# Recognizing an Aromatic Surface Edged with Charge

## The target surface and the starting design

The surface covered by this binder is a patchwork. Aromatic side chains from loops and strands form its greasy center, while basic residues, a few acids and some polar groups surround them. A partner must therefore bury nonpolar surface and also answer charge. The target is a WSC domain-containing protein from Scleractinia, the stony corals, and the binder is a 93-residue helical miniprotein.

Each verdict below, like each structure, comes from a model's computed view of the interface and not from a laboratory measurement.

Target sequence: MKFFCFSTTASIQVAKGCYRDRSGSGRAMPDLLASYRKNGLDWSNLDETVIQKCRKEAEERGFKCFGIQFYGECWSGLNACDTYDKYGQSDECFCTSDVSLNSTFPKYQPSENCLGPVGGRWANFVYKLREV

Starting design: MTFFELAEEFFSKYPGITSVVKKMQLYAELEEILFKYASGDEDERDLAGLDLDDEELLNRLYSALYSALKEYGYDISEEDVKEFVSYILRNFR

Computed backbone of the complex, before any changes:
């Protein structure tokens, strides 16, 4: 049998939702893994230029949750799956596509039409990686 | 209300951008400019530090916002830019 060097830890990305965060030592997701805001962020493709890049950074560190804050900041931490909801839910998250609200600037709603949700100024849009 | 919601409400009276993507890009740029002039670091994300008595700083802020809006094709006056800043300061927490 030939040996292939597979990374076969397939994970599905599950949207957990929009949650408040804060600055300083009290952050719910304390590790800034990357910031794309001035480095590659493309508003026409936040999934590829922000979300999936952040996912990769989290995977490389063995972190199972990551959050997108301020449109393009990648936050996580060793215990982020336990702490991401520490300050409760937020309404400061946004979709990049048209949603059923018939709005030109769609606020996050749980919907298959809400693509690439990201957090705004003081919110993480949180994703969890779940092994299958 | 978020900055993006306030900006959309304020600029709804202008013939403007119809692309959601371009609107998000512009509004994010306007927000970043405001934070930069308020604190010197847009990552502070706080408008409380904006010195309303510093006329030179405010004029640079207005000019930066005006330039961004004109680049995106808005037909907006400098007085309307000042009104936008006032609107944000009253409504943005």
């Amino acid at each position: 049998m030939k040996f292939f060097c597979f990374s076969t830890t397939a994970s599905i990305q599950v949207a957990k939702g929009c949650y408040r965060d804060r600055s300083g030592s009290g952050r719910a997701m304390p590790d800034l893994l990357a910031s794309y805001r001035k480095n590659g962020l493309d508003w026409s493709n936040l999934d590829e230029t922000v979300i999936q890049k952040c996912r990769k950074e989290a995977e490389e560190r063995g972190f199972k949750c990551f959050g997108i804050q301020f449109y393009g900041e990648c936050w996580s931490g060793l215990n982020a799956c336990d702490t991401y909801d520490k300050y409760g839910q937020s309404d400061e998250c946004f979709c990049t596509s048209d949603v059923s609200l018939n709005s030109t600037f769609p606020k996050y709603q749980p919907s298959e039409n809400c693509l690439g949700p990201v957090g705004g100024r003081w919110a993480n849009f949180v994703y969890k990686l779940r092994e299958v | 209300m978020t900055f993006f919601e306030l900006a959309e409400e304020f600029f709804s009276k202008y013939p403007g951008i119809t692309s959601v993507v371009k609107k998000m890009q512009l509004y994010a740029e306007l927000e970043e400019i405001l934070f930069k002039y308020a604190s010197g670091d847009e990552d502070e994300r706080d408008l409380a530090g904006l010195d309303l008595d510093d006329e030179e700083l405010l004029n640079r802020l207005y000019s930066a916002l005006y330039s961004a809006l004109k680049e995106y094709g808005y037909d907006i006056s400098e007085e309307d830019v000042k009104e936008f800043v006032s609107y944000i300061l009253r409504n943005f927490r």

In the starting model, binder helices 1 and 2 cover the target's W43, Y71, F94 and F105. The binder loop spanning residues 42–47 reaches the target's R27, E73, R121 and W122. Each step modifies the running best, and its substitutions are carried forward only if the new design outranks it.

## Two helices and a loop

Step 1 combines F4L on helix 1, F35V on helix 2 and D43T in the loop. The trio is predicted to be advantageous and becomes the running best. L4 still packs against the target's Y71, F94 and F105 but gives up W43, and V35 only grazes R121, where F35 had packed on F70 and R121. D43 had sat near the target's E73, acid facing acid; T43 lightly touches S23, R27 and W122. Relief of that repulsion may contribute, though the three changes cannot be separated. Nearby, the binder's E31 gains a salt bridge with R121.

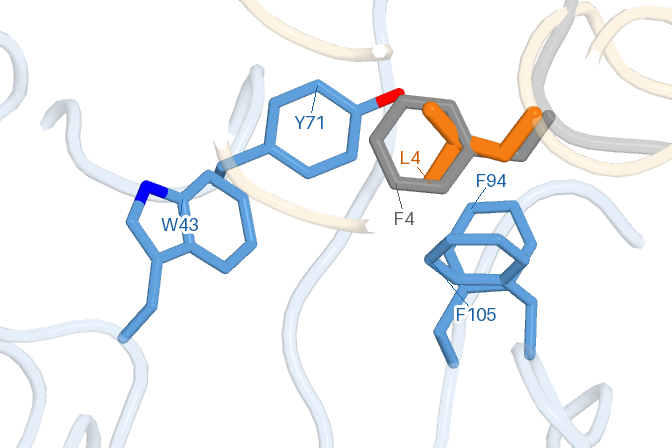
F4L beside the target's W43, Y71, F94 and F105, with the old side chain gray, the new one orange and the target's residues blue. In every panel, a dashed line is a polar contact in that particular model; the text goes by what most predictions agree on, which may be fewer bonds.

Step 2 brings E8D on helix 1 together with E31R on helix 2. By the score this pair is far inferior, and the running best stands. The model no longer settles on a reliable placement, so there are no new contacts to read. Before the change, E8 hydrogen-bonded to the target's T104, and E31 hydrogen-bonded to Y71 and paired with R121. Arginine at 31 would set positive charge against R121, a likely source of trouble.

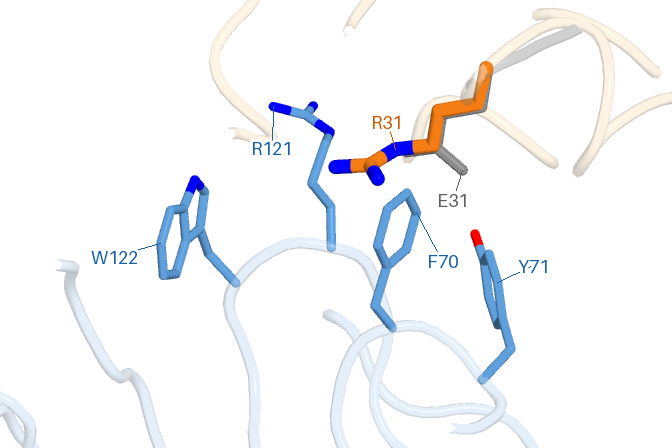
E31R, laid onto the earlier design's pose, near the target's F70, Y71, R121 and W122.

Step 3 tries R45L in the loop and F92Y on helix 4. A large predicted loss follows, again without a trustworthy pose, and neither change is kept. R45 had been a hub: it paired with the target's E73, hydrogen-bonded to Q69 and packed on F70, R121 and W122. Leucine can pack, but it cannot replace the polar side-chain bonds, which probably matters here. F92 had made only slight contact with R121.

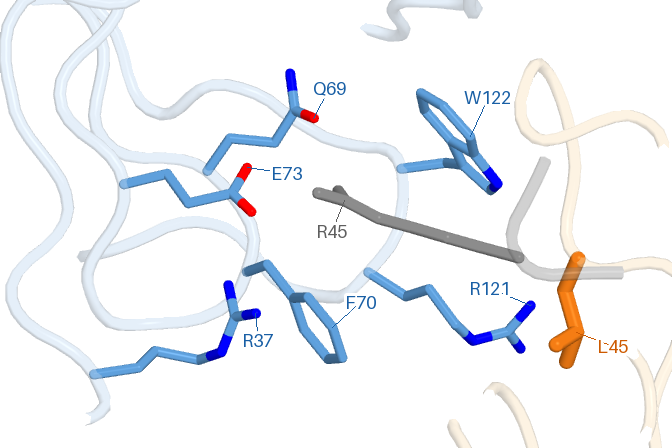
R45L, laid onto the earlier design's pose, among the target's R37, Q69, F70, E73, R121 and W122.

## The helical face over W43, Y71 and F105

In step 4, helix 2 receives V20E and A28T. The new design ranks lower than the running best, which is retained. T28 keeps the contacts A28 had with the target's W43 and Y71, so the contact list shows no fault there. At position 20, valine had packed on T104, whereas glutamate just brushes S103 and T104. Trading a nonpolar side chain for a charged one may weaken this edge.

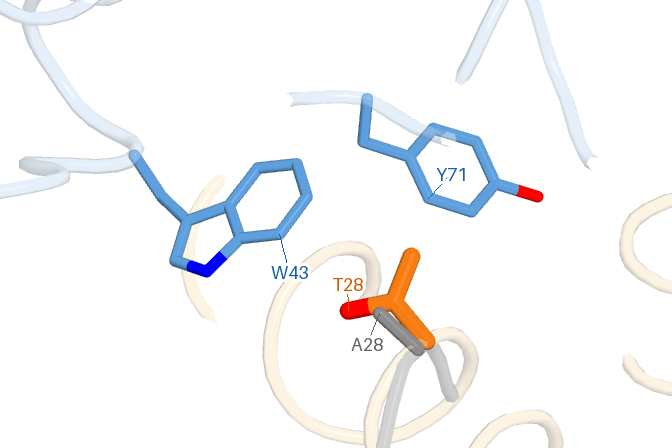
A28T over the target's W43 and Y71.

Step 5 places V21L and Y27E on the same helix. Together they are predicted to be badly damaging and are dropped. L21 holds on to the target's S44 but loses W43, and E27 loses the packing that Y27 had on F105. The disturbance spreads: the binder's L4 leaves F105 and M24 leaves W43. An acidic side chain is a poor substitute for an aromatic one beside F105, which may explain part of the drop.

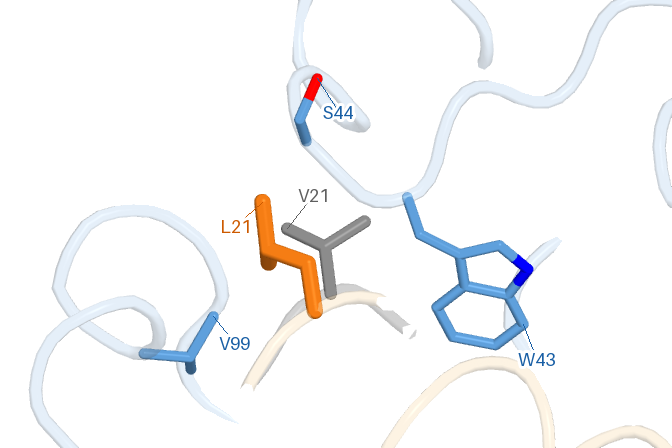
V21L near the target's W43, S44 and V99.

On helix 1, step 6 introduces L4E and E8H. The result ranks far lower, leaving the running best in place. E4 packs on the target's Y71 and gains a hydrogen bond to it, but abandons F94 and F105. H8 packs on S103 and T104, without E8's hydrogen bond to T104 or its packing on F105. A charged group among aromatic rings is probably costly to bury, and one added hydrogen bond does not appear to compensate.

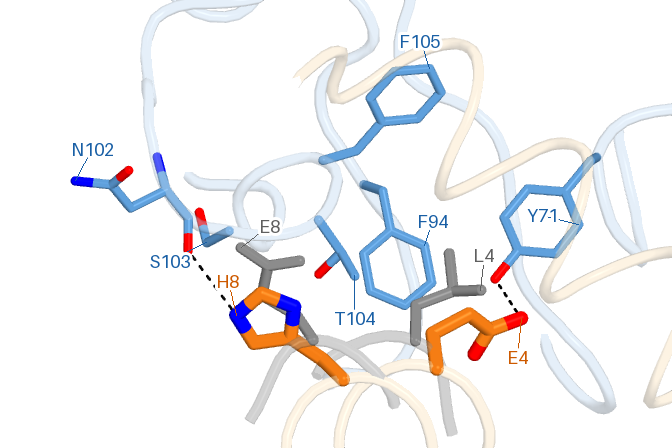
L4E and E8H beside the target's Y71, F94, N102, S103, T104 and F105.

## The N-terminus and the loop at R121

Step 7 joins T2S, near the N-terminus, to R45H in the loop. This design is superior by the score, and both substitutions are carried forward. S2 keeps the target's F94 and loses E92. H45 hydrogen-bonds to Q69 and E73, packs on Q69, F70, R121 and W122, and keeps a backbone hydrogen bond to R121. It gives up R45's salt bridge with E73, but also R45's closeness to the like-charged R27 and R37, and that relief may help. Around it, the binder's V35 now packs on F70, T43 packs on W75, and E44 pairs with R27.

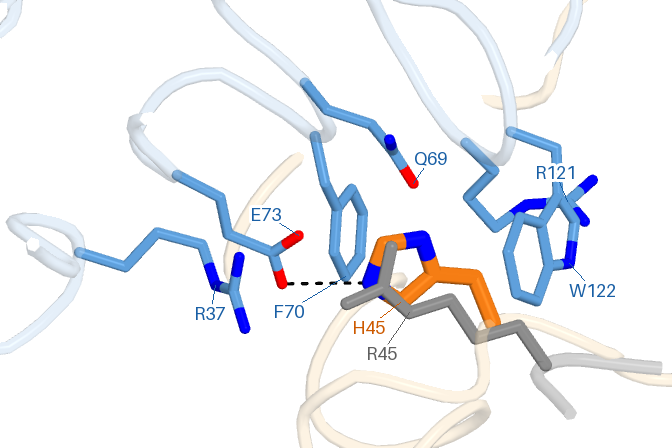
R45H among the target's R37, Q69, F70, E73, R121 and W122.

With step 8 come V35Y on helix 2 and E42K and E44H in the loop. The prediction is a steep loss, with no dependable pose, and the running best is unchanged. E44 had been well placed, paired with the target's R27, hydrogen-bonded to S23 and packed on W122. V35 had packed on F70, while E42 made only light contact with R37 and E73. Removing two acids from a surface rich in arginine probably hurts, although the larger Y35 could also be at fault.

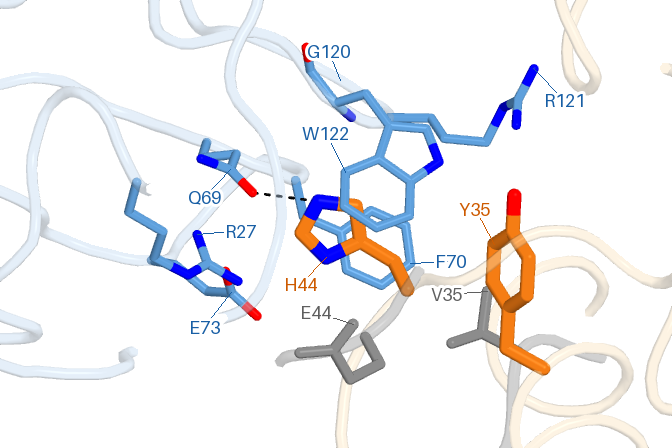
V35Y and E44H near the target's R27, Q69, F70, E73, G120, R121 and W122.

## Along helix 2

Step 9 pairs V20T with E31V. Far inferior by the score, the design has no confident placement and is set aside. What it gives up is clearer: V20's packing on the target's T104, and E31's contacts with F70, Y71 and R121, including the hydrogen bond to Y71 and the salt bridge with R121. Valine can offer neither of those polar bonds, a plausible reason for the fall.

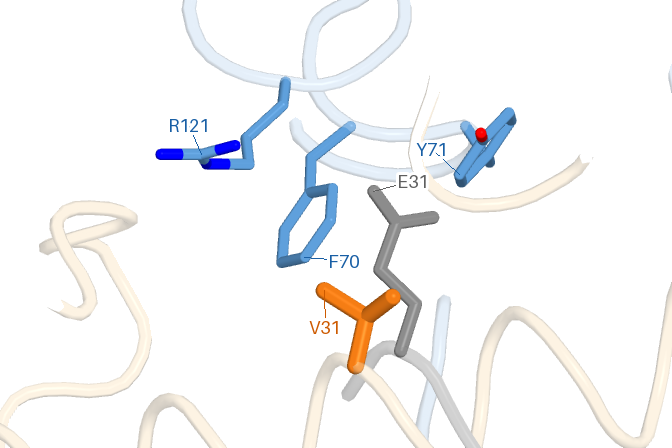
E31V beside the target's F70, Y71 and R121.

Step 10 enlarges two side chains, through V20L and A28F. The pair is predicted to be strongly damaging, and the running best remains. Contacts alone would not suggest this. F28 keeps the target's W43 and Y71 and adds R37 and F70, while L20 exchanges T104 for L101 and F105. Perhaps the bulk of phenylalanine strains the fit, but the contact list cannot confirm it.

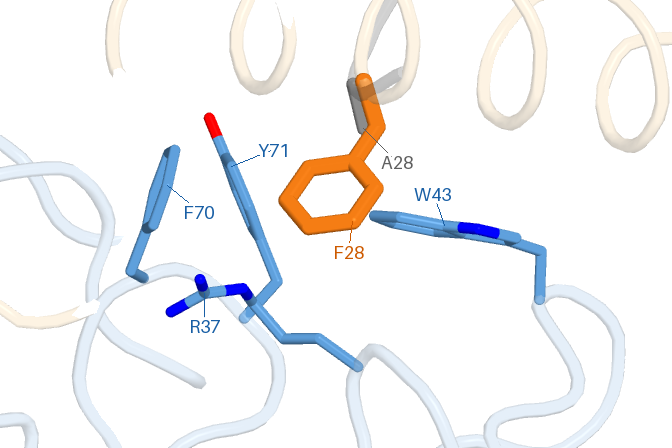
A28F over the target's R37, W43, F70 and Y71.

Step 11 sets V21L on helix 2 alongside L47K in the loop. It ranks much lower, its pose is unreliable, and neither substitution is retained. V21 had packed on the target's W43 and S44, and L47 on R121. Lysine at 47 would bring positive charge toward R121, which may be unfavorable; the share due to L21 cannot be told.

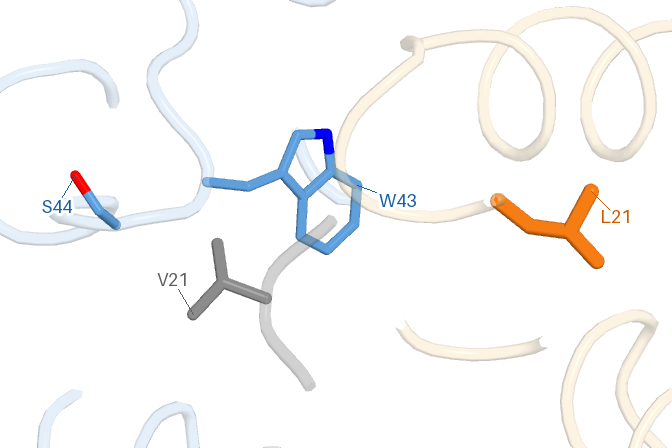
V21L, laid onto the earlier design's pose, near the target's W43 and S44.

## Helix 2 and its neighbors

Step 12 applies S2G, A28M and E31A. A large predicted loss results, and the running best holds. M28 adds the target's R37 to the W43 and Y71 contacts of A28. A31, by contrast, merely grazes F70, losing E31's hydrogen bond to Y71 and its salt bridge with R121. G2 has only faint contact with E92, F94 and K107. The missing charge pair at R121 is a likely contributor, though three changes act at once.

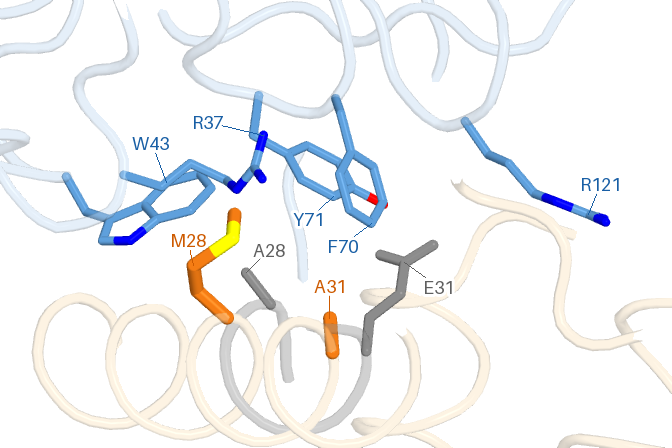
A28M and E31A beside the target's R37, W43, F70, Y71 and R121.

Step 13 tests E5K on helix 1, A28S on helix 2 and L47E in the loop. The combination falls far below the running best and is discarded. The whole binder shifts in the model. K5 lightly touches the target's T104, where E5 had paired with K107; S28 keeps W43 but loses Y71, and its backbone hydrogen-bonds to R37; E47 has no steady partner. Reversing the charge at 5, opposite a lysine, may help drive the shift.

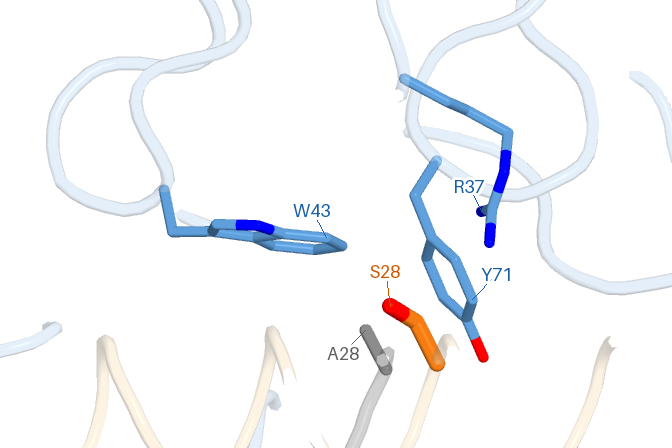
A28S near the target's R37, W43 and Y71.

Step 14 puts A28I and V35D on helix 2. The outcome is a predicted loss, and the running best does not change. Locally the picture looks healthy: I28 retains the target's W43 and Y71, and D35 retains F70 while gaining a salt bridge with R121. Elsewhere the binder's S2 loses F94 and E44 loses W122. These contacts do not clearly explain the ranking.

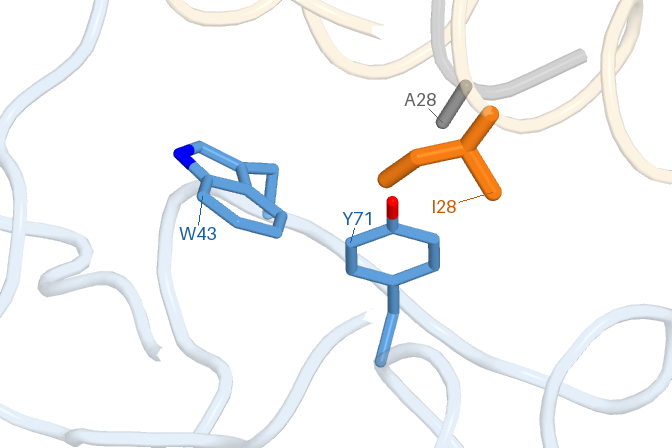
A28I over the target's W43 and Y71.

Step 15 gathers S2T, V21K and M24N. This design is inferior by the score, so nothing is carried forward. T2 packs on the target's F94 and adds K107, yet the binder's E5 loses its salt bridge with K107. N24 keeps F105. K21 loses both W43 and S44, and a charged side chain is probably ill suited to that nonpolar contact.

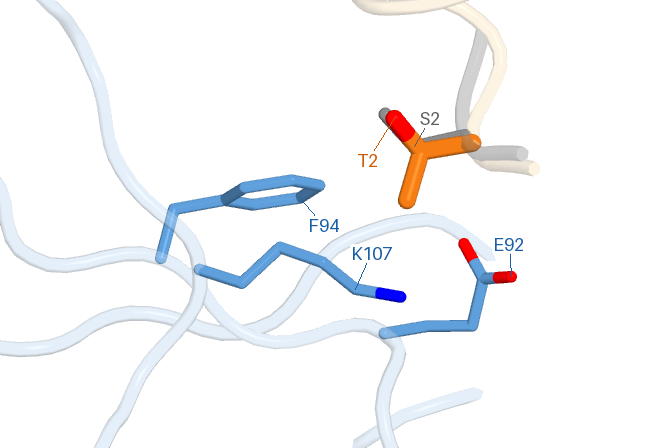
S2T beside the target's E92, F94 and K107.

## Position 21 and the helix 1 aromatic contact

Step 16 substitutes V21A and E29G, both on helix 2. The pair ranks higher and becomes the running best. A21 still packs on the target's W43 and S44, so the smaller side chain suffices there. Position 29 has no steady target contact before or after. The one gain elsewhere is a salt bridge between the binder's E42 and the target's K38, which may help; the contacts otherwise say little about the improvement.

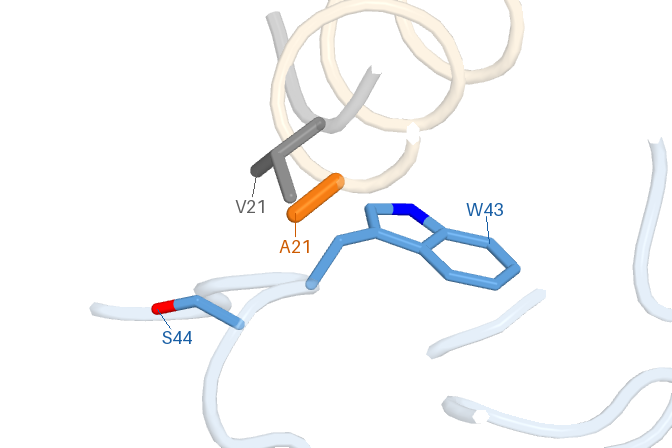
V21A near the target's W43 and S44.

Step 17 considers L4F on helix 1 with L47I in the loop. Its predicted rank is lower, and the running best is kept. F4 preserves the target's Y71, F94 and F105 and adds W43, while I47 still packs on R121. The visible cost lies elsewhere, in the lost salt bridge between the binder's E44 and the target's R27. Why that pair should break is not evident.

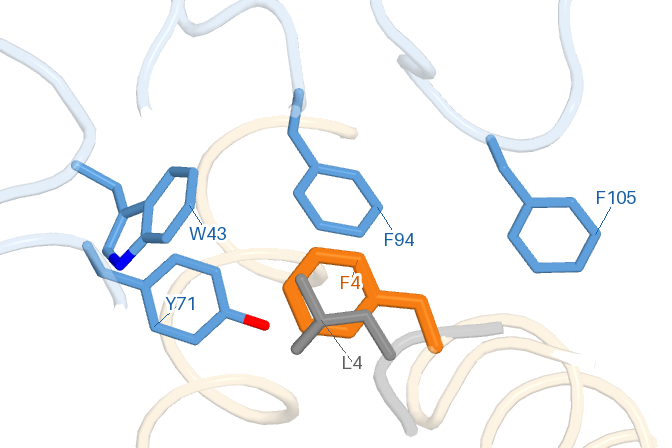
L4F among the target's W43, Y71, F94 and F105.

Step 18 introduces L4A and E31K. They are predicted to be severely damaging, no reliable pose emerges, and the running best stays. L4 had packed on the target's Y71, F94 and F105, a contact for which alanine offers much less surface. E31 had bonded to Y71 and R121, and lysine would instead face R121 with like charge. Either change could plausibly contribute.

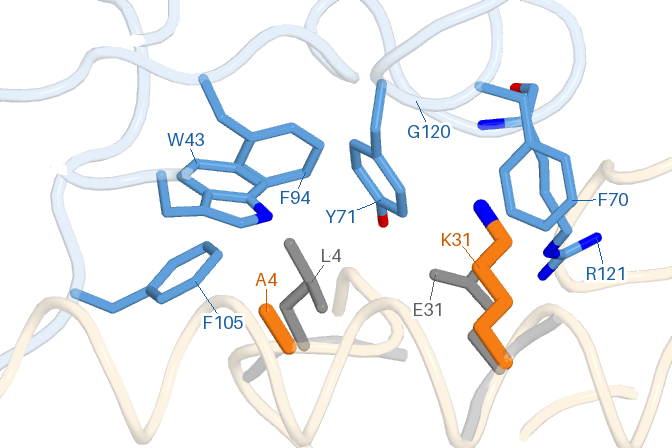
L4A and E31K, laid onto the earlier design's pose, near the target's W43, F70, Y71, F94, F105, G120 and R121.

## What this target wants from a binder

The overall best is the design from step 16, which carries T2S, F4L, V21A, E29G, F35V, D43T and R45H. It is predicted to rank far above the starting design.

Final design: MSFLELAEEFFSKYPGITSVAKKMQLYAGLEEILVKYASGDETEHDLAGLDLDDEELLNRLYSALYSALKEYGYDISEEDVKEFVSYILRNFR

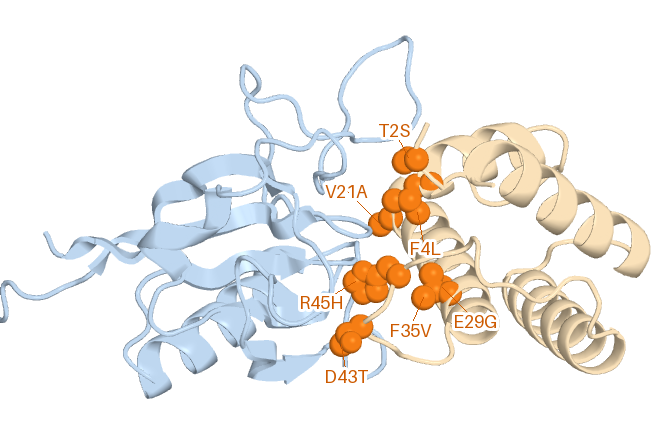
The whole final complex, with the target pale blue, the binder pale orange and the side chains that differ from the start shown as orange spheres.

Substitutions always came in groups, so these lessons describe what the predictions favor, not proven effects of single residues.

Against the target's aromatic center, the predictions favor a medium-sized nonpolar side chain at binder position 4: leucine outlasts phenylalanine, glutamate and alanine. Position 21 favors something small and nonpolar, valine or better alanine, over leucine or lysine. Alanine at 28 is never displaced, whether by polar threonine and serine or by larger isoleucine, methionine and phenylalanine, even when contacts are kept or added. Valine holds at 20 and 35.

Around the rim, acids should meet bases. E31 is the clearest case: arginine, lysine, valine and alanine there all appear in designs that rank far lower. E5 facing K107, E32 facing R37 and K38, E42 facing K38 and E44 facing R27 follow the same logic, although position 32 was never varied. At 45, histidine supplies hydrogen bonds to Q69 and E73 without arginine's full positive charge, and leucine at 47 packs on R121.

What to avoid, then, is positive charge aimed at the target's arginines and lysines, charge buried among its aromatic rings, and extra bulk at 28 added merely to gain contacts.